# Editing an antibody Fv against an Lrp/AsnC family transcriptional regulator

The target, an Lrp/AsnC family transcriptional regulator from a Desulfobacteraceae bacterium: MKEPQNLEEIDRKILDIISHYGNLEFMELWDEIGEDDTLKEHIMTKEEALRRFEFLEAQGFVKSVTDDEGITLWALKK

The starting Fv, numbered sequentially along its heavy (H:) and light (L:) chains, with target residues left unprefixed: VH: QVQLQQSGAELVRPGTSVKVSCKASGYTLAYSENEWIKQRPGQGLEWIGVIITKTDIINYNEKFRVKATLTADKSSSTAYMQLSSLTSDDSAVYFCARLFFFYWGQGTLVTVSA VL: DIVMTQAAPSVPVTPGESVSISCRSSKSVENSNGRDDLFWFLQRPGQSPQVLIYRASRLDSGVPDRFSGSGSGTAFTLRISRVEAEDVGVYYCMQTLQKPYTFGSGTRLEIK

This is the structural model for those sequences.
């Protein structure tokens, strides 16, 4: 995994969640955000969570993939 | 706040086609699963299909594969569904939904009448 | 296709009382992570469906906690405590384990 530079603590926590799952649906990420005391105070809407994921993808840390059933999953980029 | 605005009601004749639009605001289209759902008057809900605009993957409920064509325009954050060869069985309210069914458009009534 | 069955087409209720709405699936809707891919929606008269519950038991943000979901595998229940007039509408379950996604036939909540 790339070591993040200039990432906020919340972005590192998001990457840790994705790493734990390997692959996850957006709503699995949203559930984990709501259960984390730090993340839930900084990411209060689903739209903000999606923007954070888009930022991490643009920086090369994550990607979207489609599973065998056609479901879009988010995963770490190697 | 995310809002999905659908195009207005359509009154059309059998054998023609109609195209329904669904425009998102307050949300980027890049990660949008653009779902389409049919509801016949006084009846339940049927999933038509999904277009995933980032990857251009389209999955249809086989029941609708010939009837419906899903497209999207990333530059306008708008998804489209075209219904072809219309019959009275196609008369329904059609909904779009995004972010995995958490946001719904207001519905578009399509009435097919001779 | 996974068939979703809501056996009751309508349920009458007196305001202030509790009610349960049942949904069964023709096969398990548990995903590979051990979570049930099941939604509950409310469609109020003249409105679009809205999410109440996702993953069988998780309340969507802004939904009152008098709504709760339970069950697993093939049998699911939506419970509404202290029913209010604004709860009138049709309740649908939906599975999203596999495409095509399928809805139950709906259960109408009616005030006695």
């Amino acid at each position: 995994m790339k070591e993040p530079q200039n990432l906020e603590e919340i972005d590192r926590k998001i990457l840790d969640i994705i790493s734990h799952y390997g692959n996850l649906e957006f709503m699995e990420l949203w559930d984990e955000i709501g259960e984390d005391d730090t993340l839930k105070e900084h990411i209060m809407t689903k739209e903000e969570a999606l923007r954070r994921f888009e930022f991490l993808e643009a920086q090369g840390f994550v990607k979207s993939v489609t599973d065998d059933e056609g479901i879009t999953l988010w995963a770490l980029k190697k | 706040q995310v809002q999905l605005q659908q195009s207005g009601a359509e009154l059309v004749r059998p054998g023609t086609s109609v195209k329904v639009s669904c425009k998102a605001s307050g949300y980027t289209l890049a990660y949008s699963e653009n779902e389409w759902i049919k509801q016949r008057p006084g009846q339940g809900l049927e999933w038509i299909g999904v277009i995933i605009t980032k990857t251009d993957i389209i999955n249809y409920n086989e029941k609708f594969r010939v009837k419906a064509t899903l497209t999207a325009d990333k530059s306008s954050s708008t998804a489209y569904m075209q219904l072809s060869s219309l019959t009275s069985d196609d008369s329904a309210v059609y909904f779009c939904a995004r972010l995995f069914f958490f946001y719904w458009g207001q519905g578009t009534l399509v009435t097919v009448s001779a | 296709d996974i068939v979703m069955t809501q056996a009751a087409p309508s349920v009458p209720v007196t305001p202030g009382e509790s009610v349960s709405i049942s949904c069964r699936s023709s096969k398990s809707v548990e995903n590979s992570n051990g979570r049930d891919d099941l939604f509950w929606f409310l469609q109020r008269p003249g409105q679009s469906p809205q999410v109440l519950i996702y993953r069988a038991s998780r309340l969507d943000s802004g939904v009152p906690d008098r709504f709760s979901g339970s069950g697993s595998g093939t049998a699911f229940t939506l419970r509404i405590s202290r029913v209010e007039a604004e709860d009138v509408g049709v309740y649908y379950c939906m599975q999203t384990l596999q495409k095509p996604y399928t809805f139950g036939s709906g259960t109408r909540l009616e005030i006695k």

All structures and binding effects here are computed, not measured.

## H:N59R + L:R35Y

H:N59 in CDR-H2 grazes G70, and L:R35 in CDR-L1 hydrogen-bonds to Y21. Does this candidate gain or lose predicted affinity against the starting design, our first incumbent?

Neither; it is roughly conserved, and the incumbent stays. H:R59 reaches E69 and hydrogen-bonds to the D68 backbone, while L:Y35 keeps the Y21 bond and rests against that ring. The added contacts bring no clear benefit.

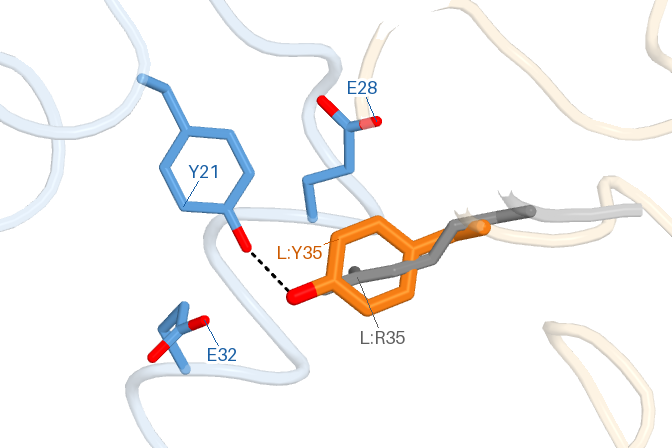
L:R35Y near Y21, E28 and E32, with the old side chain gray, the new one orange and target residues blue. These views use one predicted model apiece and draw its polar contacts as dashes; a bond that most other predictions lack is treated as absent in the text.

## H:L99F + L:L97Y

H:L99 in CDR-H3 lies against F26 and K46, and L:L97 in CDR-L3 skims I71. Should we expect these edits to leave binding intact, or change it?

Leave it about intact, so neither is kept. H:F99 retains both neighbors and adds L50, while L:Y97 finds no lasting partner. The patch around F26 seems to accept a larger nonpolar group without rewarding it.

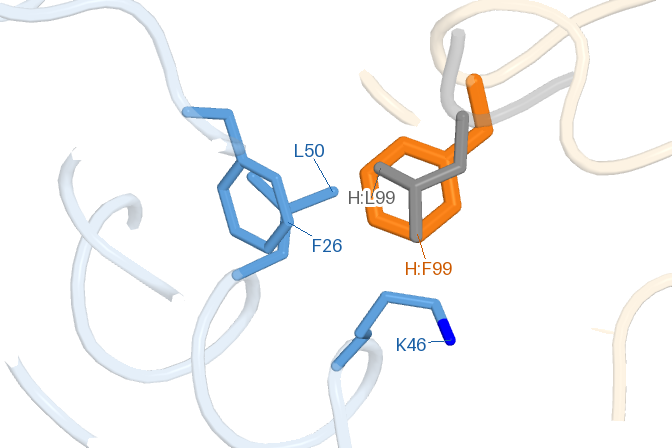
H:L99F beside F26, K46 and L50.

## L:N33R + L:T96S

L:N33 in CDR-L1 hydrogen-bonds to E28, and L:T96 in CDR-L3 brushes I71. Would this pair be expected to raise or lower binding?

Raise it, most likely, and the candidate becomes the incumbent. L:R33 forms a salt bridge with E28, lies against Y21 and hydrogen-bonds to the N23 backbone. L:S96 has no persistent contact. A long cation plausibly suits this acidic, aromatic corner, though the two edits cannot be credited separately.

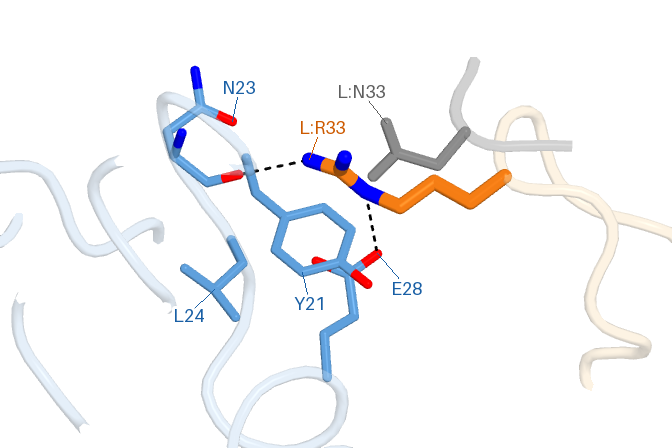
L:N33R among Y21, N23, L24 and E28.

## H:Y31F + H:L99R

In the incumbent, H:Y31 in CDR-H1 contacts S64 and W74, while H:L99 meets F26, K46 and L50. Do these edits make the modelled association less stable?

Yes, far less, and the candidate is dropped. Its placement on the target is too uncertain to read contacts from. Arginine may be costly beside nonpolar residues and the positive K46, but removing the H:Y31 hydroxyl could also contribute.

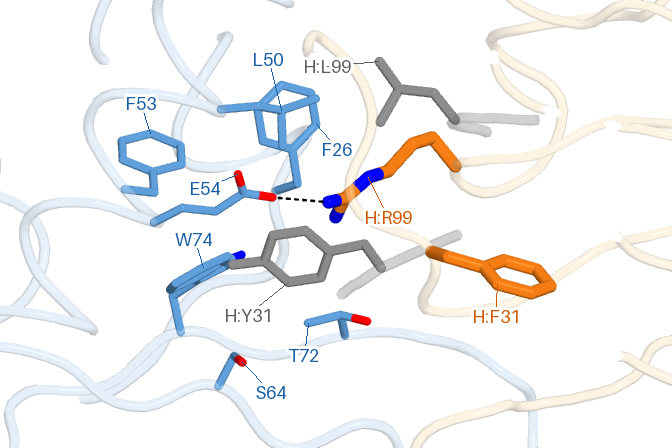
H:L99R and H:Y31F with F26, L50, F53, E54, S64, T72 and W74.

## L:Y54Q + L:S61T

The framework residue L:Y54 rests on M27 and W30 and hydrogen-bonds to the latter. L:S61 in CDR-L2 just reaches W30, M44 and K46. In which direction, if any, does predicted binding move?

There is no clear movement, and the incumbent holds. L:Q54 keeps only M27, and L:T61 remains peripheral. L:R58 gains a hydrogen bond to the W30 backbone, perhaps offsetting the lost tyrosine contacts.

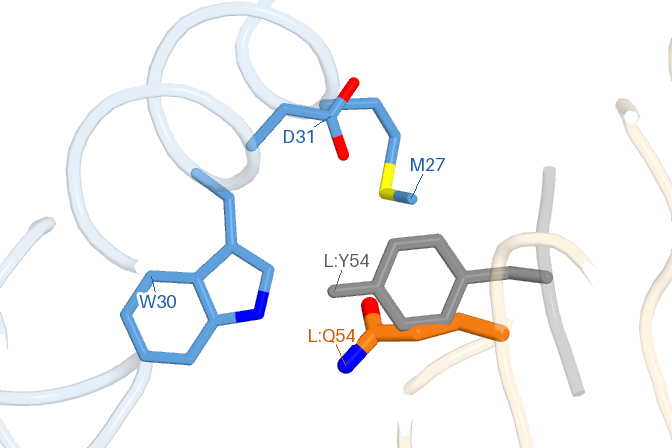
L:Y54Q next to M27, W30 and D31.

## H:F100V + L:Y54E

H:F100 in CDR-H3 sits against M27, as does L:Y54, which also engages W30. What is the predicted effect on binding?

Neutral, so neither edit carries forward. H:V100 still meets M27. L:E54 keeps M27 and the W30 hydrogen bond and adds a salt bridge to K46, but L:R58 loses its bridge to D31. Gains and losses may cancel, and neither ring appears essential.

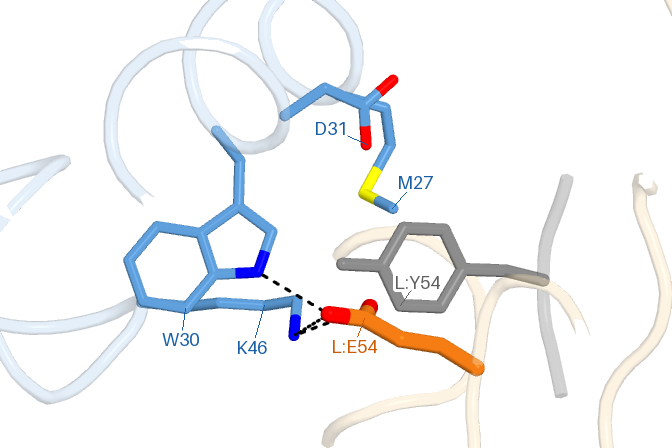
L:Y54E with M27, W30, D31 and K46.

## H:Y103T + L:D60T

H:Y103 in CDR-H3 lies along E47 and hydrogen-bonds to it, while L:D60 in CDR-L2 forms a salt bridge with K46. Is affinity predicted to be gained or lost?

It is lost, and the candidate is set aside. Neither threonine holds a target contact, and H:L99 slips off F26 and K46. Threonine is probably too short to replace the tyrosine and lacks the aspartate's charge; which loss matters more is unresolved.

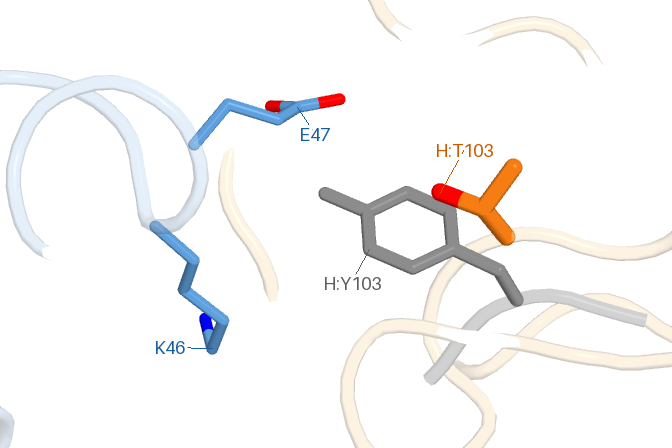
H:Y103T near K46 and E47.

## H:I52N + L:K99R

H:I52 in CDR-H2 touches T66 and G70, and L:K99 in CDR-L3 hydrogen-bonds to the E69 backbone. Should we expect binding to hold steady or change?

To change, for the better, and both edits join the incumbent. H:N52 hydrogen-bonds to T72 and the G70 backbone. L:R99 keeps the E69 bond and adds contact with I71. An amide may suit the strand's polar groups better than isoleucine does, although either edit could supply the gain.

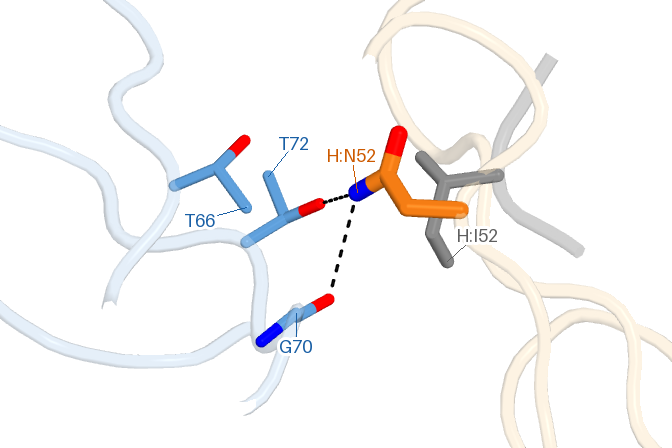
H:I52N beside T66, G70 and T72.

## H:S32N + H:L99H

H:S32 in CDR-H1 only grazes T72, whereas H:L99 nestles against F26, K46 and L50. Would these edits be expected to raise or lower binding?

Lower it, most likely, so they are discarded. H:N32 gets no better hold on T72, and H:H99 retains only L50. Together with the phenylalanine and arginine candidates, this suggests that H:99 needs a nonpolar side chain, though none isolates that position.

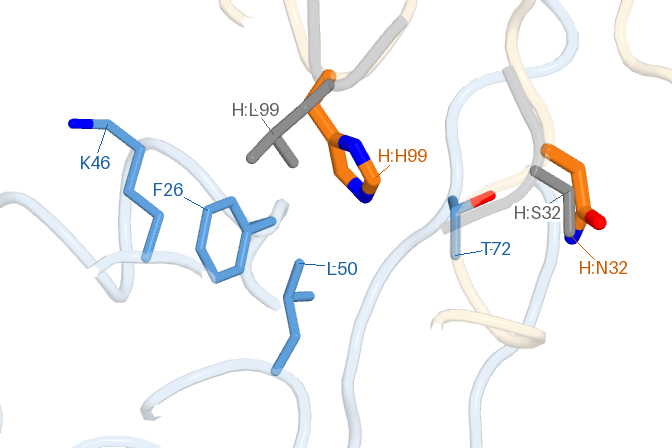
H:L99H and H:S32N with F26, K46, L50 and T72.

## H:A30I + L:R35K

H:A30 in CDR-H1 contacts W74. L:R35 now lies against D31 and forms salt bridges with D31, E32 and E35. Does the pair destabilize the modelled association?

No, stability is about the same, and the incumbent remains. H:I30 adds E54 to its W74 contact. L:K35 still touches D31 but bridges only to E35. L:R33 trades its E28 bridge for E32, suggesting that this acidic helix offers interchangeable partners.

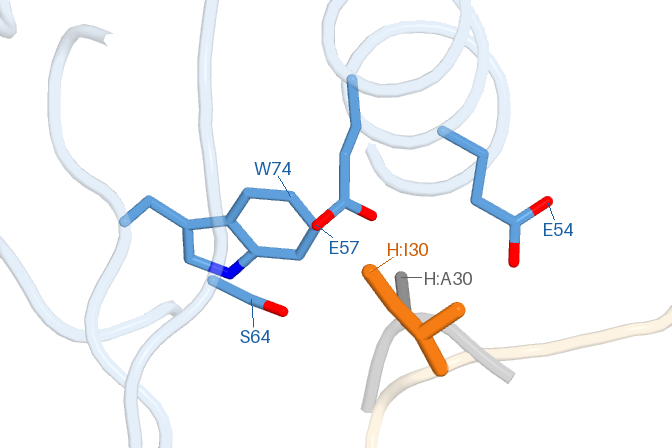
H:A30I near E54, E57, S64 and W74.

## H:S32P + L:D36N

H:S32 makes glancing contact with T72, and L:D36 in CDR-L1 has no regular target partner. Which way, if at all, does predicted binding go?

Upward, making this candidate the incumbent. H:P32 settles against T72, L:N36 stays out of contact, and L:R35 regains its hydrogen bond to Y21. Proline may steady CDR-H1, and removing a negative charge may ease the approach to an acidic surface. These contributions remain unseparated.

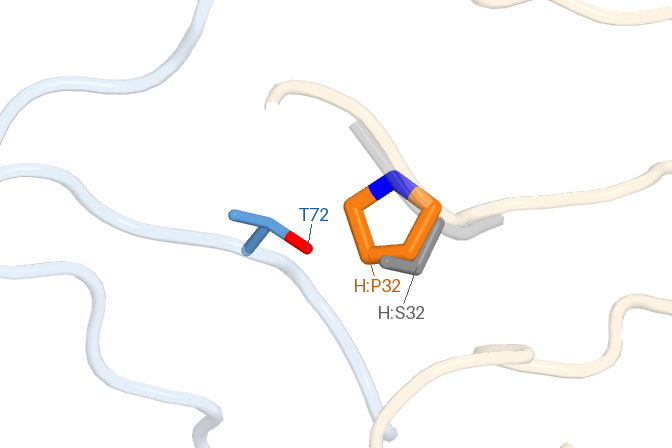
H:S32P beside T72.

## H:Y31G + L:R33H

H:Y31 now rests on F26, while L:R33 lies against Y21 and pairs with E28. What is the expected effect on binding?

Negative, and the incumbent is retained. H:G31 loses hold of the target, L:H33 only skims E28, and H:A30 lets go of E54. Glycine may both remove packing and loosen CDR-H1, though the histidine's share in the decline is unknown.

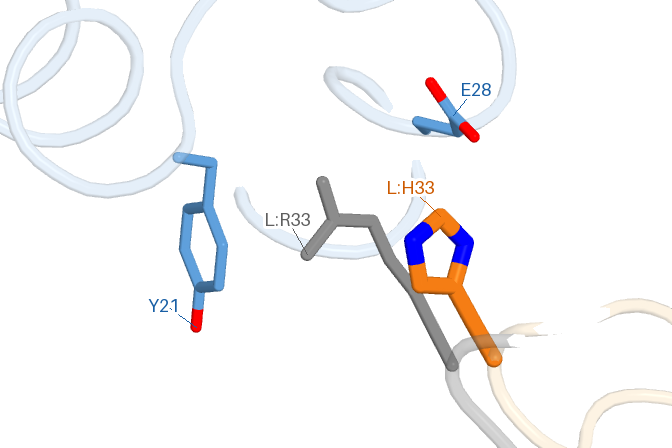
L:R33H with Y21 and E28.

## H:T28V + H:A30I

In CDR-H1, H:T28 brushes E54, while H:A30 touches E54 and hydrogen-bonds to it through the binder backbone. Does the candidate gain or lose predicted affinity?

Neither, so it is not adopted. H:V28 has no lasting contact. H:I30 spreads across L50, R51 and E54 but gives up the backbone bond, and H:Y103 loses its bond to E47. Extra packing may merely replace polar contacts.

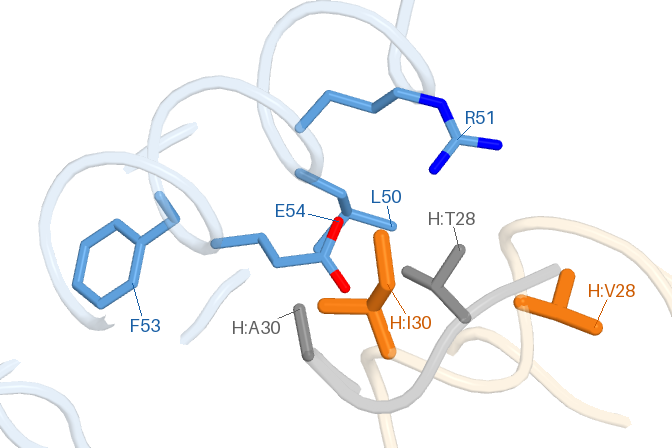
H:A30I and H:T28V near L50, R51, F53 and E54.

## H:A30I + L:R33K

H:A30 holds E54 through packing and its backbone, and L:R33 engages Y21 and E28. Should we expect these edits to preserve binding or alter it?

Largely preserve it, leaving the incumbent in place. H:I30 contacts F53, E54 and W74. L:K33 keeps Y21 but forms no bridge to E28. Either that bridge is dispensable or the added packing compensates.

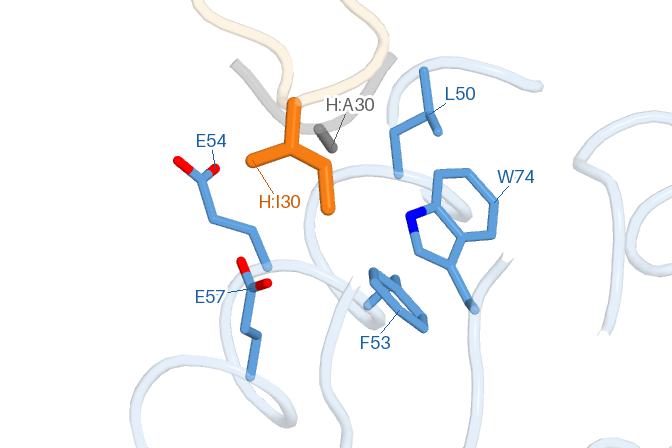
H:A30I among L50, F53, E54, E57 and W74.

## H:T28R + L:R58Y

H:T28 sits at the edge of E54. L:R58 in CDR-L2 forms salt bridges with D31 and E35. Is binding expected to rise or fall?

Neither, most likely, and the edits are left behind. H:R28 touches R51 and bridges to E54, while L:Y58 makes only a hydrogen bond to E35. Charge pairing gained on one helix may balance that lost on the other.

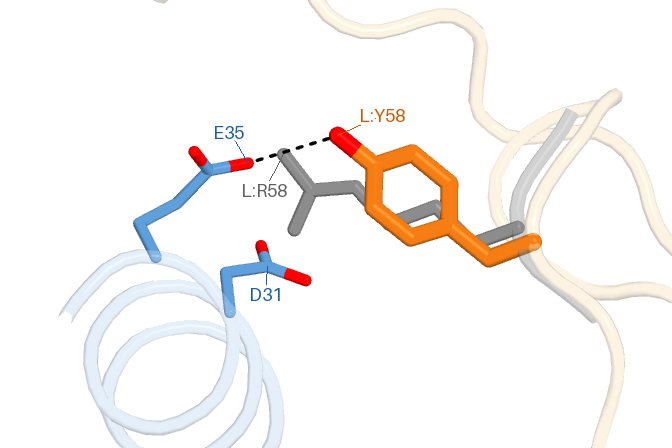
L:R58Y beside D31 and E35.

## L:R33V + L:Y54L

L:R33 contacts Y21 and E28, and L:Y54 contacts M27 and W30. Does the modelled complex become less stable?

No, it is about as stable, and the incumbent stands. L:V33 is out of steady contact and L:L54 keeps only M27, while L:R58 takes up W30. The contacts do not fully explain this tolerance, which warns against crediting the earlier gain to L:R33 alone.

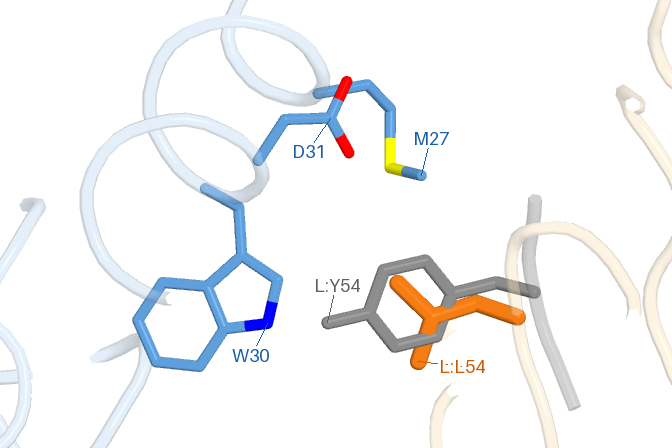
L:Y54L with M27, W30 and D31.

## H:Y27L + H:Y31Q

These CDR-H1 tyrosines meet nonpolar residues, H:Y27 at L50 and H:Y31 at F26. What direction does any predicted change in binding take?

There is no clear direction, so both tyrosines stay. H:L27 hardly reaches L50, but H:Q31 covers both L50 and F26. An aromatic ring seems unnecessary at H:31, where glutamine, unlike glycine, can still supply packing.

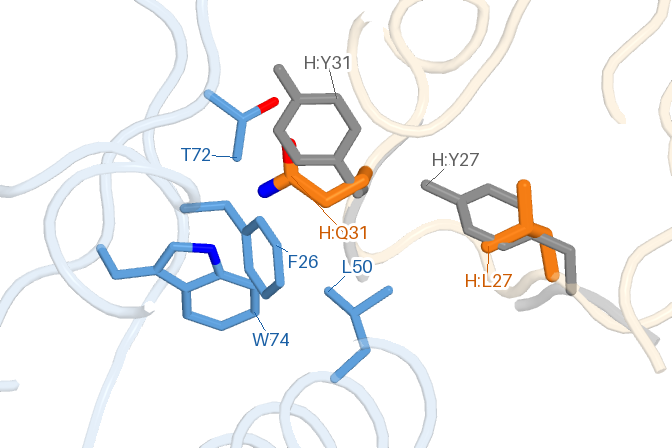
H:Y31Q and H:Y27L near F26, L50, T72 and W74.

## H:A30I + H:E33L

H:A30 engages E54. H:E33, also in CDR-H1, lies against I71 and hydrogen-bonds to both the side chain and backbone of T72. What is the predicted effect on binding?

Negative, and the candidate is dropped. H:I30 spreads over L50, F53, E54, E57 and W74, but H:L33 only grazes G70 and I71. Since H:A30I is tolerated in its other pairings, the likelier cause is leucine's inability to hydrogen-bond to T72.

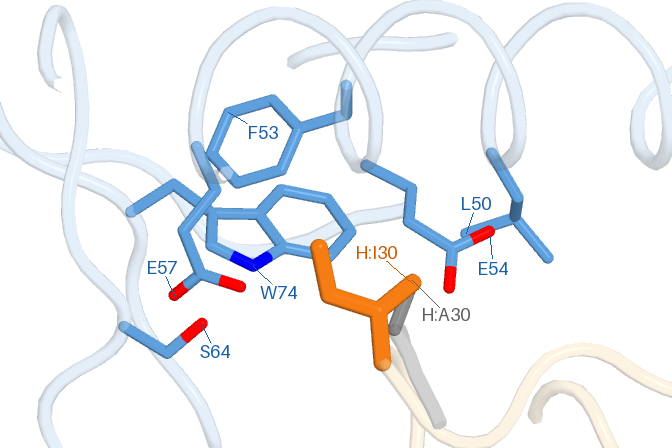
H:A30I with L50, F53, E54, E57, S64 and W74.

## The resulting design

The best design carries H:S32P + H:I52N + L:N33R + L:D36N + L:T96S + L:K99R. It is predicted to bind far better than the start, with moderate confidence in its modelled interface.

Its sequences are: VH: QVQLQQSGAELVRPGTSVKVSCKASGYTLAYPENEWIKQRPGQGLEWIGVINTKTDIINYNEKFRVKATLTADKSSSTAYMQLSSLTSDDSAVYFCARLFFFYWGQGTLVTVSA VL: DIVMTQAAPSVPVTPGESVSISCRSSKSVENSRGRNDLFWFLQRPGQSPQVLIYRASRLDSGVPDRFSGSGSGTAFTLRISRVEAEDVGVYYCMQSLQRPYTFGSGTRLEIK

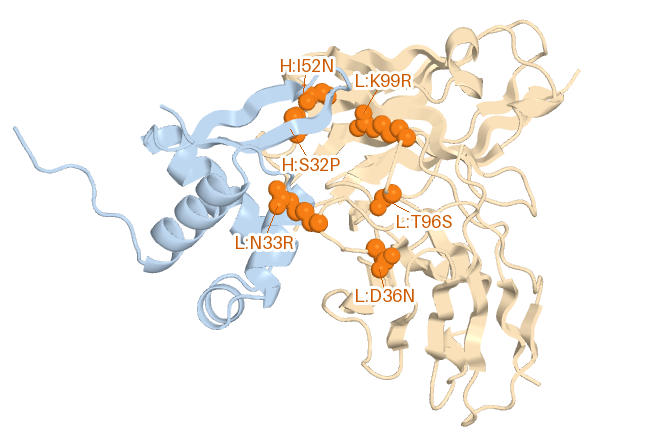
The whole final complex, with the target pale blue, the binder pale orange and side chains that differ from the start as orange spheres.

## What this target wants from a binder

Because every candidate pairs two edits, preferences at single positions are inferences.

Along E69 to T72, the predictions favor hydrogen-bonding side chains: glutamate at H:33, asparagine at H:52 and arginine at L:99, with proline at H:32 resting on T72. At F26, K46 and L50, they favor nonpolar H:99, either leucine or phenylalanine, with H:F102 alongside on M27 and K46. H:31 appears to need enough side chain to reach the target. They also favor keeping H:Y103 on E47 and L:D60 opposite K46.

The acidic stretch of E28, D31, E32 and E35 is met by arginines at L:33, L:35, L:55 and L:58, with neutral asparagine nearby at L:36. Individual salt bridges there often appear replaceable. L:54 tolerates varied chemistry while keeping contact with M27.

The predictions argue against polar or charged H:99, leucine at H:33, glycine at H:31 combined with histidine at L:33, and removing the K46 and E47 partners together. Added bulk at H:30 makes more contacts without improving predicted binding in any pairing tried.